# Reshaping a minibinder for a hydrogenase maturation protease

The target is a hydrogenase maturation protease from Pseudomonadota.

Target sequence: MPHAPCLIFAVGNESRGDDALGPLLLREIARRLEAGAASDRYELIEDFQLQVENVLDMAERQLVLFIDAGHGTPAPFNFYRPQPQAIGHSTHALPPEALLPVFEQVLHRPPPPAYVLCIRGERFELGEEVSPQARRHYEAALAFTERLLANATVESWDALAGMP

Starting binder: MIRKREFEEFRIDPDRTLPEPFSFTTKSGREISLDDPGARLISIRIVHDEERDLYLVTITIEDEDGEEIDFPLSDEEELEEFLEEILR

Modelled complex:
Amino acid sequence: MPHAPCLIFAVGNESRGDDALGPLLLREIARRLEAGAASDRYELIEDFQLQVENVLDMAERQLVLFIDAGHGTPAPFNFYRPQPQAIGHSTHALPPEALLPVFEQVLHRPPPPAYVLCIRGERFELGEEVSPQARRHYEAALAFTERLLANATVESWDALAGMP
Amino acid sequence: MIRKREFEEFRIDPDRTLPEPFSFTTKSGREISLDDPGARLISIRIVHDEERDLYLVTITIEDEDGEEIDFPLSDEEELEEFLEEILR
């Protein structure tokens, strides 16, 4: 049985203001994919945070996209290849950079090409709605995601991340 | 179409003091080496992905300062080797 070649994994807690941006974007991606013919090429997952076990979701993929939100990222968003980092001991939430070496150590092969789309958020307090400024960042990220999905290849995504 | 990922997990919480000194090297060459008196094995988790027939084994060690170290193992054979080492 073939696995979807592309994984899109959104991380965020929709009860915490702008931390909802990743899940919101993923839900819009899902809606647009259902309207088109490409839905079988994507597996869409959301969760509050990444865990070591999520390397299992990355197995047998051609492309992996992580979507989240952050205050320290450039506005409106940043799109990049995470650089592998050694696992920090005593971490409870893992960044994508930490999953890459775990994948290789446990699954005995290089991780698939992985990318992060981090949407700039302003407020992350429990019970807050998405801020107006974060909504504008989200709209920019959505338009960018349409470009990603129009040509989902390593060559295309590397060009977009490198912006030569 | 969106999935929220749920793993089928088998978990044991041994809460067992490790030998002093303790050293273990995985098949990938990653090493745990502890001179720490009172370091403890506090968790073993085994997750099976039935669709892909893949296993992930993760042990958690707590050092004397209460810091938790998650250490993935490659398979059940490494878990057996690890357990033999702590039972010596």

All structures and outcomes here are computed predictions, and none has been checked by experiment.

## Trial 1: R3Y

Q: Binder loop residue R3 forms backbone-to-backbone hydrogen bonds with target strand residues L44 and E46. What happens with tyrosine in its place?

A: The replacement is computed to be neutral, so the starting design remains the incumbent, the best so far. Y3 keeps those bonds and rests against target E43. The tolerance probably arises because backbone pairing asks little of the side chain.

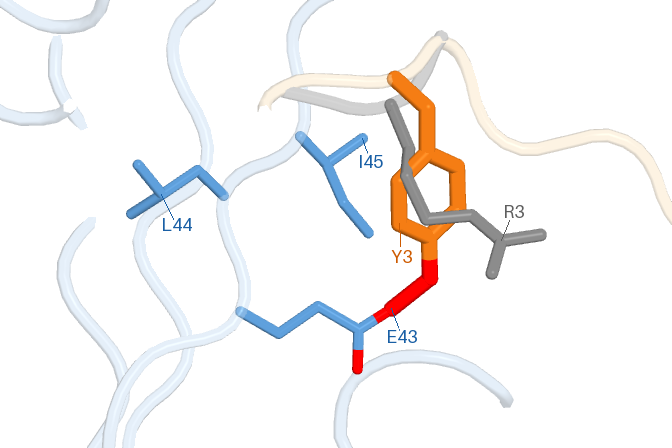
Binder R3Y beside target E43, L44 and I45, with the old side chain gray, the new one orange and target residues blue. In every panel, a dashed line is a polar contact in that particular model; the discussion ignores those that don't recur across predictions.

## Trial 2: I2H and R45D

Q: Binder loop residue I2 nestles among target L26, R27, A30, L44 and E46, while binder strand residue R45 forms a salt bridge with target E53. How do histidine at 2 and aspartate at 45 fare?

A: The pair is computed to be unfavorable and is dropped. No reliable binding arrangement emerges. Histidine brings polarity to a partly greasy patch, and aspartate may repel target E53, so either could be responsible.

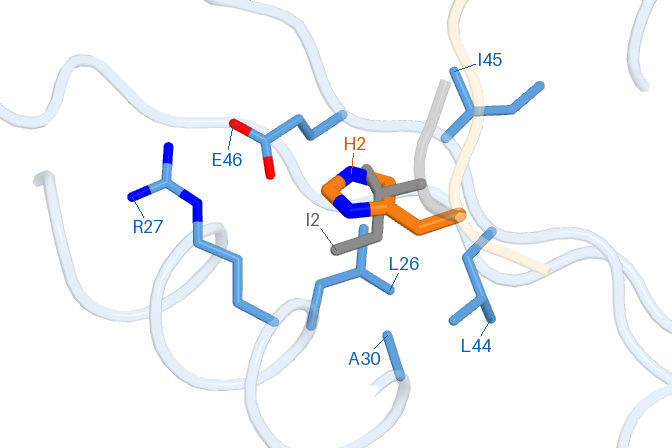
Binder I2H among target L26, R27, A30, L44, I45 and E46.

## Trial 3: L56D

Q: Binder strand residue L56 lies against V52, E53 and V106 on the target's helices. What does aspartate do here?

A: It is computed to be unfavorable, and the leucine stays. The binder's placement becomes uncertain, plausibly because a carboxylate is costly to bury beside valines and another acid.

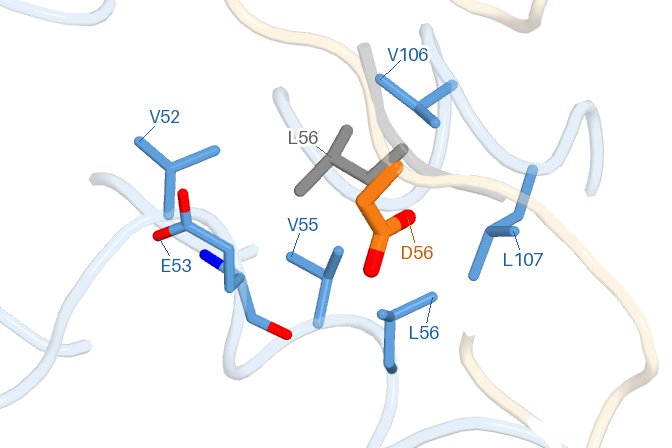
Binder L56D, overlaid on the earlier design's pose, near target V52, E53 and V106.

## Trial 4: R30K

Q: From a binder strand, R30 touches and hydrogen-bonds to target Q105. Does it matter if lysine carries the charge instead?

A: Yes, R30K is computed to be favorable and enters the incumbent. K30 only grazes target P101, while the backbone of binder P72 gains a hydrogen bond to target Q105. The smaller side chain may free that glutamine for a new partner.

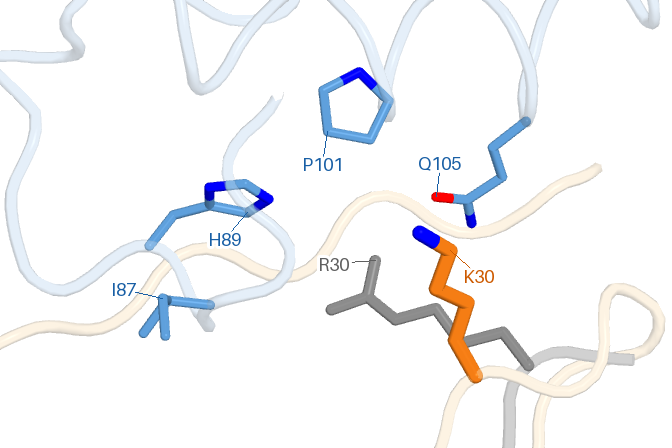
Binder R30K with target I87, H89, P101 and Q105.

## Trial 5: K30R and L56Y

Q: Binder K30 brushes target P101, and binder L56 meets target E53 and V106. What if arginine returns at 30 and tyrosine takes 56?

A: This combination is computed to be strongly unfavorable, and the incumbent stands. The complex cannot be modelled reliably. Since the variant differs from the starting design only by L56Y, the likely trouble is a large ring crowding a space suited to leucine.

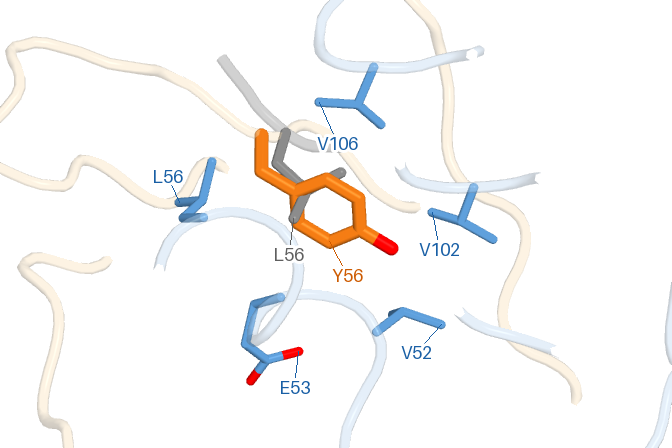
Binder L56Y near target V52, E53, L56, V102 and V106.

## Trial 6: I2V

Q: In the incumbent, binder I2 spans target helix residues L26, R27 and A30 and strand residues L44, I45 and E46. What follows from trimming it to valine?

A: The trim is computed to be unfavorable and is not kept. V2 no longer reaches target A30 or I45, suggesting that isoleucine's extra carbon helps fill this groove.

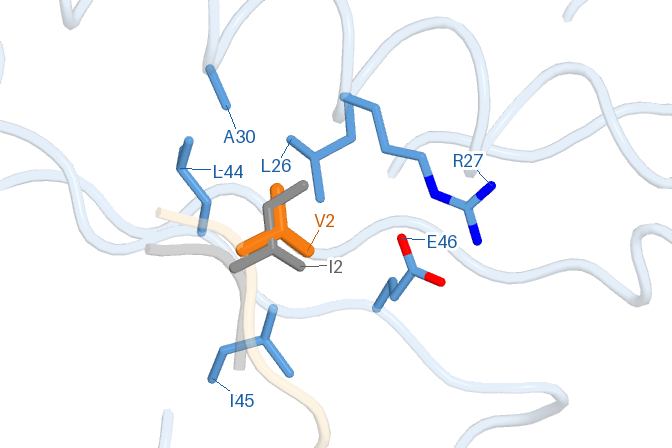
Binder I2V among target L26, R27, A30, L44, I45 and E46.

## Trial 7: R3W and P72E

Q: Besides pairing with the target strand, binder R3 now forms a salt bridge with target E43. Binder strand residue P72 touches target V102 and bonds through its backbone to target Q105. How do tryptophan at 3 and glutamate at 72 compare?

A: Together they are computed to be strongly unfavorable, and both are discarded. No dependable pose remains to inspect. Position 3 has already accepted a ring, so suspicion leans toward placing a charge beside target V102, but neither replacement is tested alone.

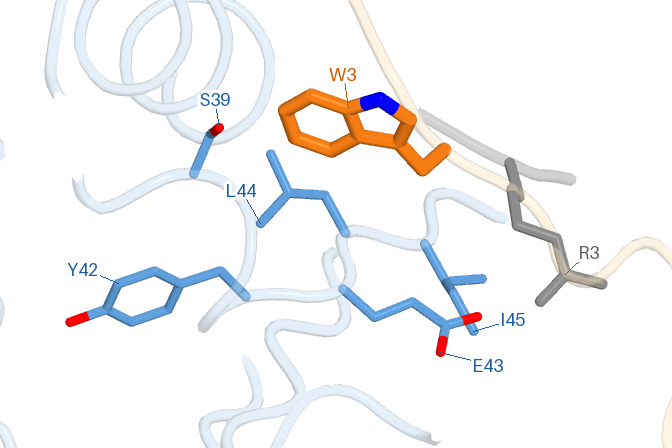
Binder R3W beside target S39, Y42, E43, L44 and I45.

## Trial 8: F7Y

Q: Binder loop residue F7 leans on target E53 and L56. What comes of giving its ring a hydroxyl?

A: Tyrosine is computed to be unfavorable, so phenylalanine remains. Y7 keeps those contacts and adds a hydrogen bond to target D57, while binder D49 loses touch with target L56. The new bond may not repay the cost of stripping water from the polar groups.

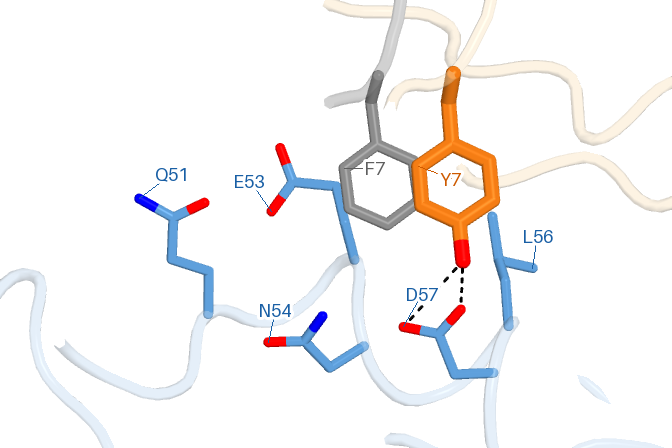
Binder F7Y with target E53, N54, L56 and D57.

## Trial 9: R3K and K4R

Q: In the binder's opening loop, R3 forms a salt bridge with target E43, and K4 with target D47. What if the two trade places?

A: The swap is computed to be neutral, leaving the incumbent unchanged. K3 preserves the bridge and the backbone pairing. R4 bridges to target E46 as well as D47 and touches target F48. Competition from water may make these extra charge pairs worth little.

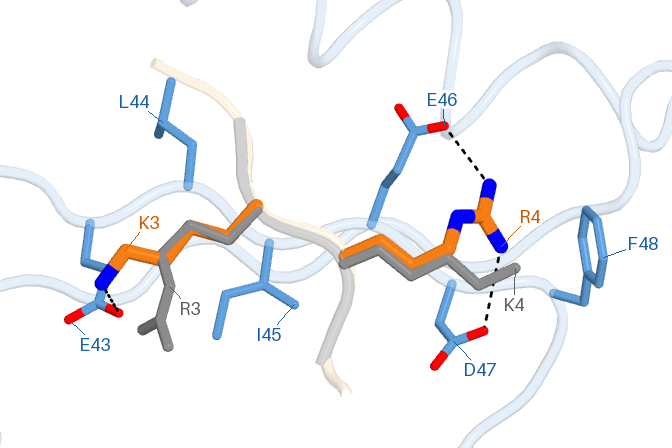
Binder R3K and K4R along target residues E43 through F48.

## Trial 10: R45H

Q: Binder R45 pairs its charge with target helix residue E53. How does histidine serve in that role?

A: R45H is computed to be strongly unfavorable and is set aside. The binder has no trustworthy placement. Histidine is shorter and mostly uncharged, so it probably cannot reproduce arginine's hold on the glutamate.

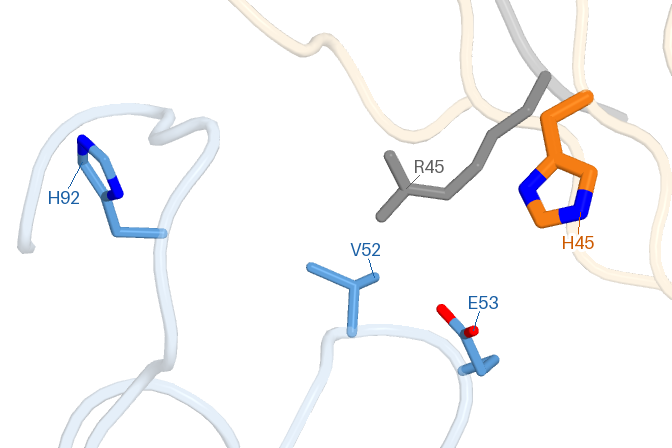
Binder R45H near target V52, E53 and H92.

## Trial 11: R3K and D70V

Q: Binder R3 bridges to target E43, and binder strand residue D70 hydrogen-bonds to target H92. What do lysine at 3 and valine at 70 bring?

A: The computed result is about even, and neither is adopted. K3 keeps the bridge, while V70 meets target V52 and bonds through its backbone to target Q105. The binder shifts, its P72 leaving target V102 and Q105 for V106, so gains and losses may cancel.

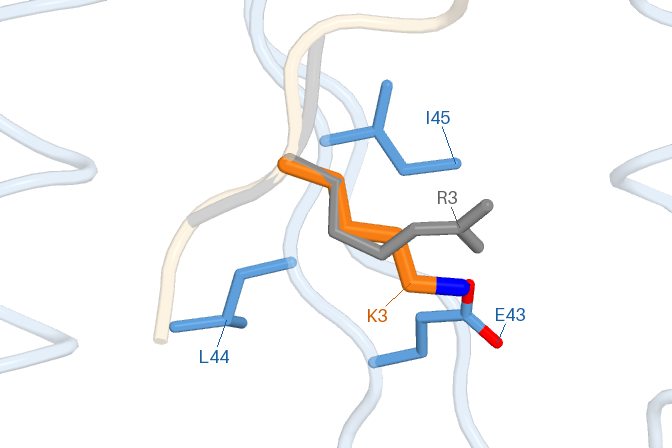
Binder R3K beside target E43, L44 and I45.

## Trial 12: R52K

Q: Binder loop residue R52 makes a salt bridge with target E60. What is the effect of lysine here?

A: Lysine is computed to be favorable and joins K30 in the incumbent. It gives up the bridge, touches target H3 and hydrogen-bonds to the backbone of target L56, D57 and A59. Its compact ammonium group probably suits the carbonyls at this helix end, despite the like charge of nearby target R61.

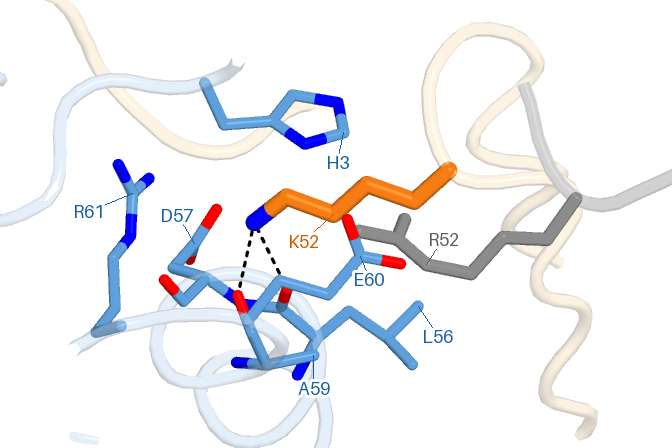
Binder R52K, with the old binder overlaid on the new pose, near target H3, L56, D57, A59, E60 and R61.

## Trial 13: R3K and Y55G

Q: Binder R3 now bridges to target E43 and D57, touches target I45 and lies close to target R61. Binder strand residue Y55 has no lasting contact with the target. What happens with lysine at 3 and glycine at 55?

A: The pair is computed to be favorable, and both pass into the incumbent. K3 retains the E43 bridge and backbone pairing but leaves target I45, D57 and R61. G55 just skims target L56, and binder L56 gains contact with target V52. Reduced repulsion or a resettled binder strand could contribute, though the credit cannot be divided.

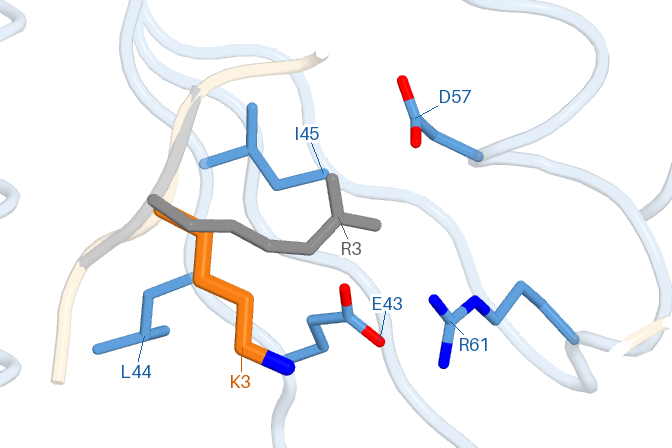
Binder R3K with target E43, L44, I45, D57 and R61.

## Trial 14: R45K

Q: Binder R45 still forms its salt bridge with target E53. How does the change from arginine to lysine play out here?

A: It is computed to be strongly unfavorable, and arginine is retained. K45 also makes the bridge, so that contact does not explain the drop. Arginine's reach and flat, forked tip may set a geometry that other side chains miss. Elsewhere, binder K4 loses its bridge to target D47.

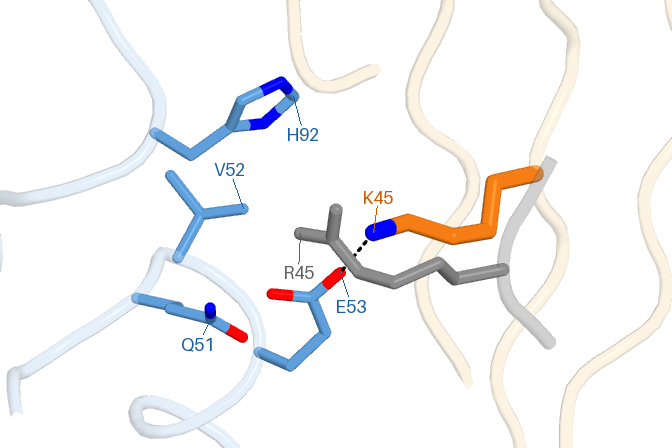
Binder R45K near target Q51, V52, E53 and H92.

## Trial 15: T58I and D70Y

Q: On the binder's strands, T58 touches target V52 and hydrogen-bonds to target E53, while D70 lies against target V52 and H92. What about isoleucine at 58 with tyrosine at 70?

A: These replacements are computed to be favorable and give a new incumbent. I58 presses against target V52 and E53, and Y70 against target V52 and I87. More nonpolar cover around that valine is a plausible reason, although neither replacement is isolated.

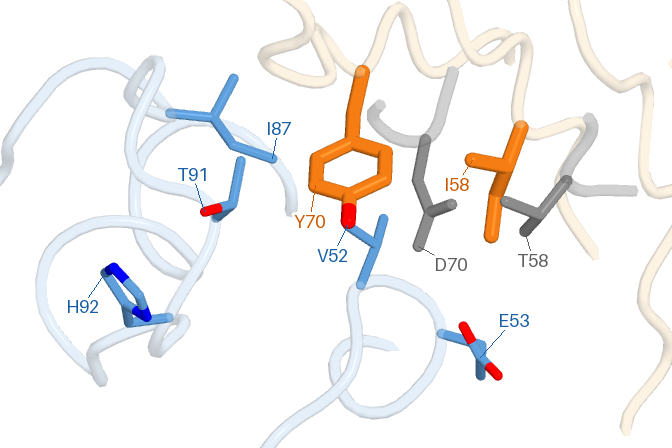
Binder D70Y and T58I with target V52, E53, I87, T91 and H92.

## Trial 16: Y70V

Q: Binder Y70 reaches target V52 and I87. What changes when it shrinks to valine?

A: The effect is computed to be neutral, so Y70 stays. V70 contacts target V52, T91 and H92 and pairs its backbone with that of target S90. The aromatic ring therefore seems dispensable.

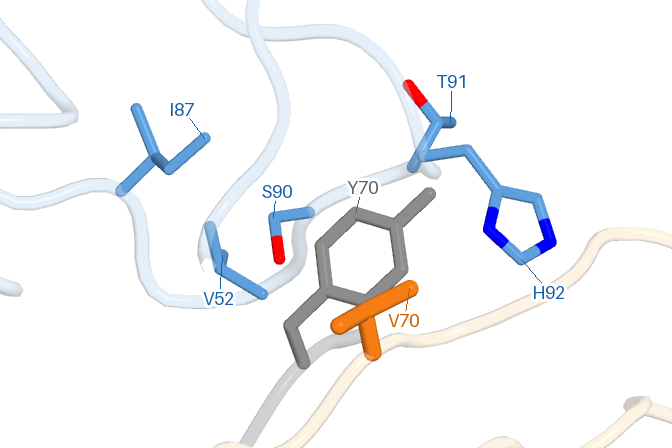
Binder Y70V among target V52, I87, S90, T91 and H92.

## Trial 17: F71Y

Q: Binder strand residue F71 makes no consistent contact with the target. Does tyrosine make a difference?

A: It does: F71Y is computed to be unfavorable, and the incumbent holds. Y71 touches target H89, while binder Y70 loses target V52 and binder V47 loses target E53. The hydroxyl may nudge the strand out of place, but other contacts are gained and the cause is unclear.

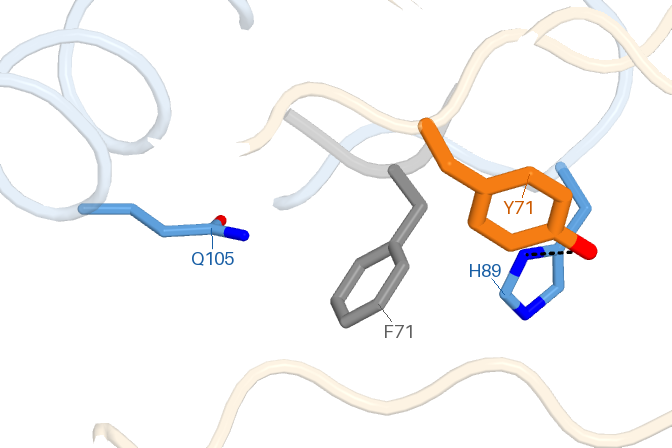
Binder F71Y beside target H89 and Q105.

## What this target wants from a binder

The best design carries R3K, R30K, R52K, Y55G, T58I and D70Y. It is computed to be far more favorable than the start, with a confidently predicted interface.

Final binder: MIKKREFEEFRIDPDRTLPEPFSFTTKSGKEISLDDPGARLISIRIVHDEEKDLGLVIITIEDEDGEEIYFPLSDEEELEEFLEEILR

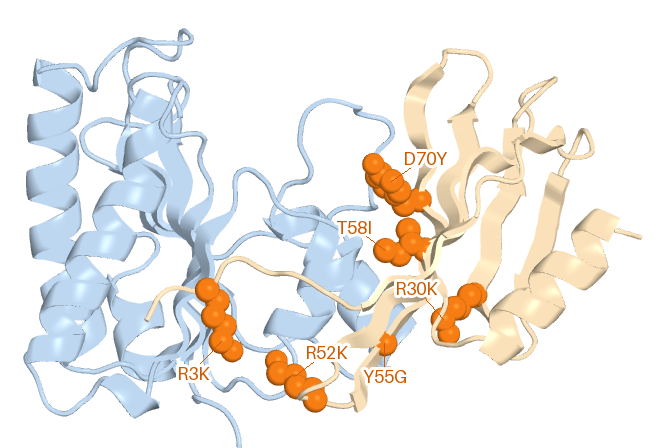
The whole final complex, with the target pale blue, the binder pale orange and side chains that differ from the start as orange spheres.

Around target V52, E53 and V106, the predictions favor arginine at binder position 45 with nonpolar support: phenylalanine at 7, leucine at 56, and isoleucine at 58 together with tyrosine or valine at 70. Binder P72 extends this surface to target V102.

Along the target strand, they favor isoleucine at binder position 2 and backbone pairing at 3, where several side chains serve. Lysine is preferred to arginine at binder position 52, facing a helix end, and at 30, which bonds to the backbone of target Q105 in the final design.

The predictions argue against replacing binder R45, even with lysine, shortening I2, putting an acid or a bulky ring at 56, and adding hydroxyls to F7 or F71.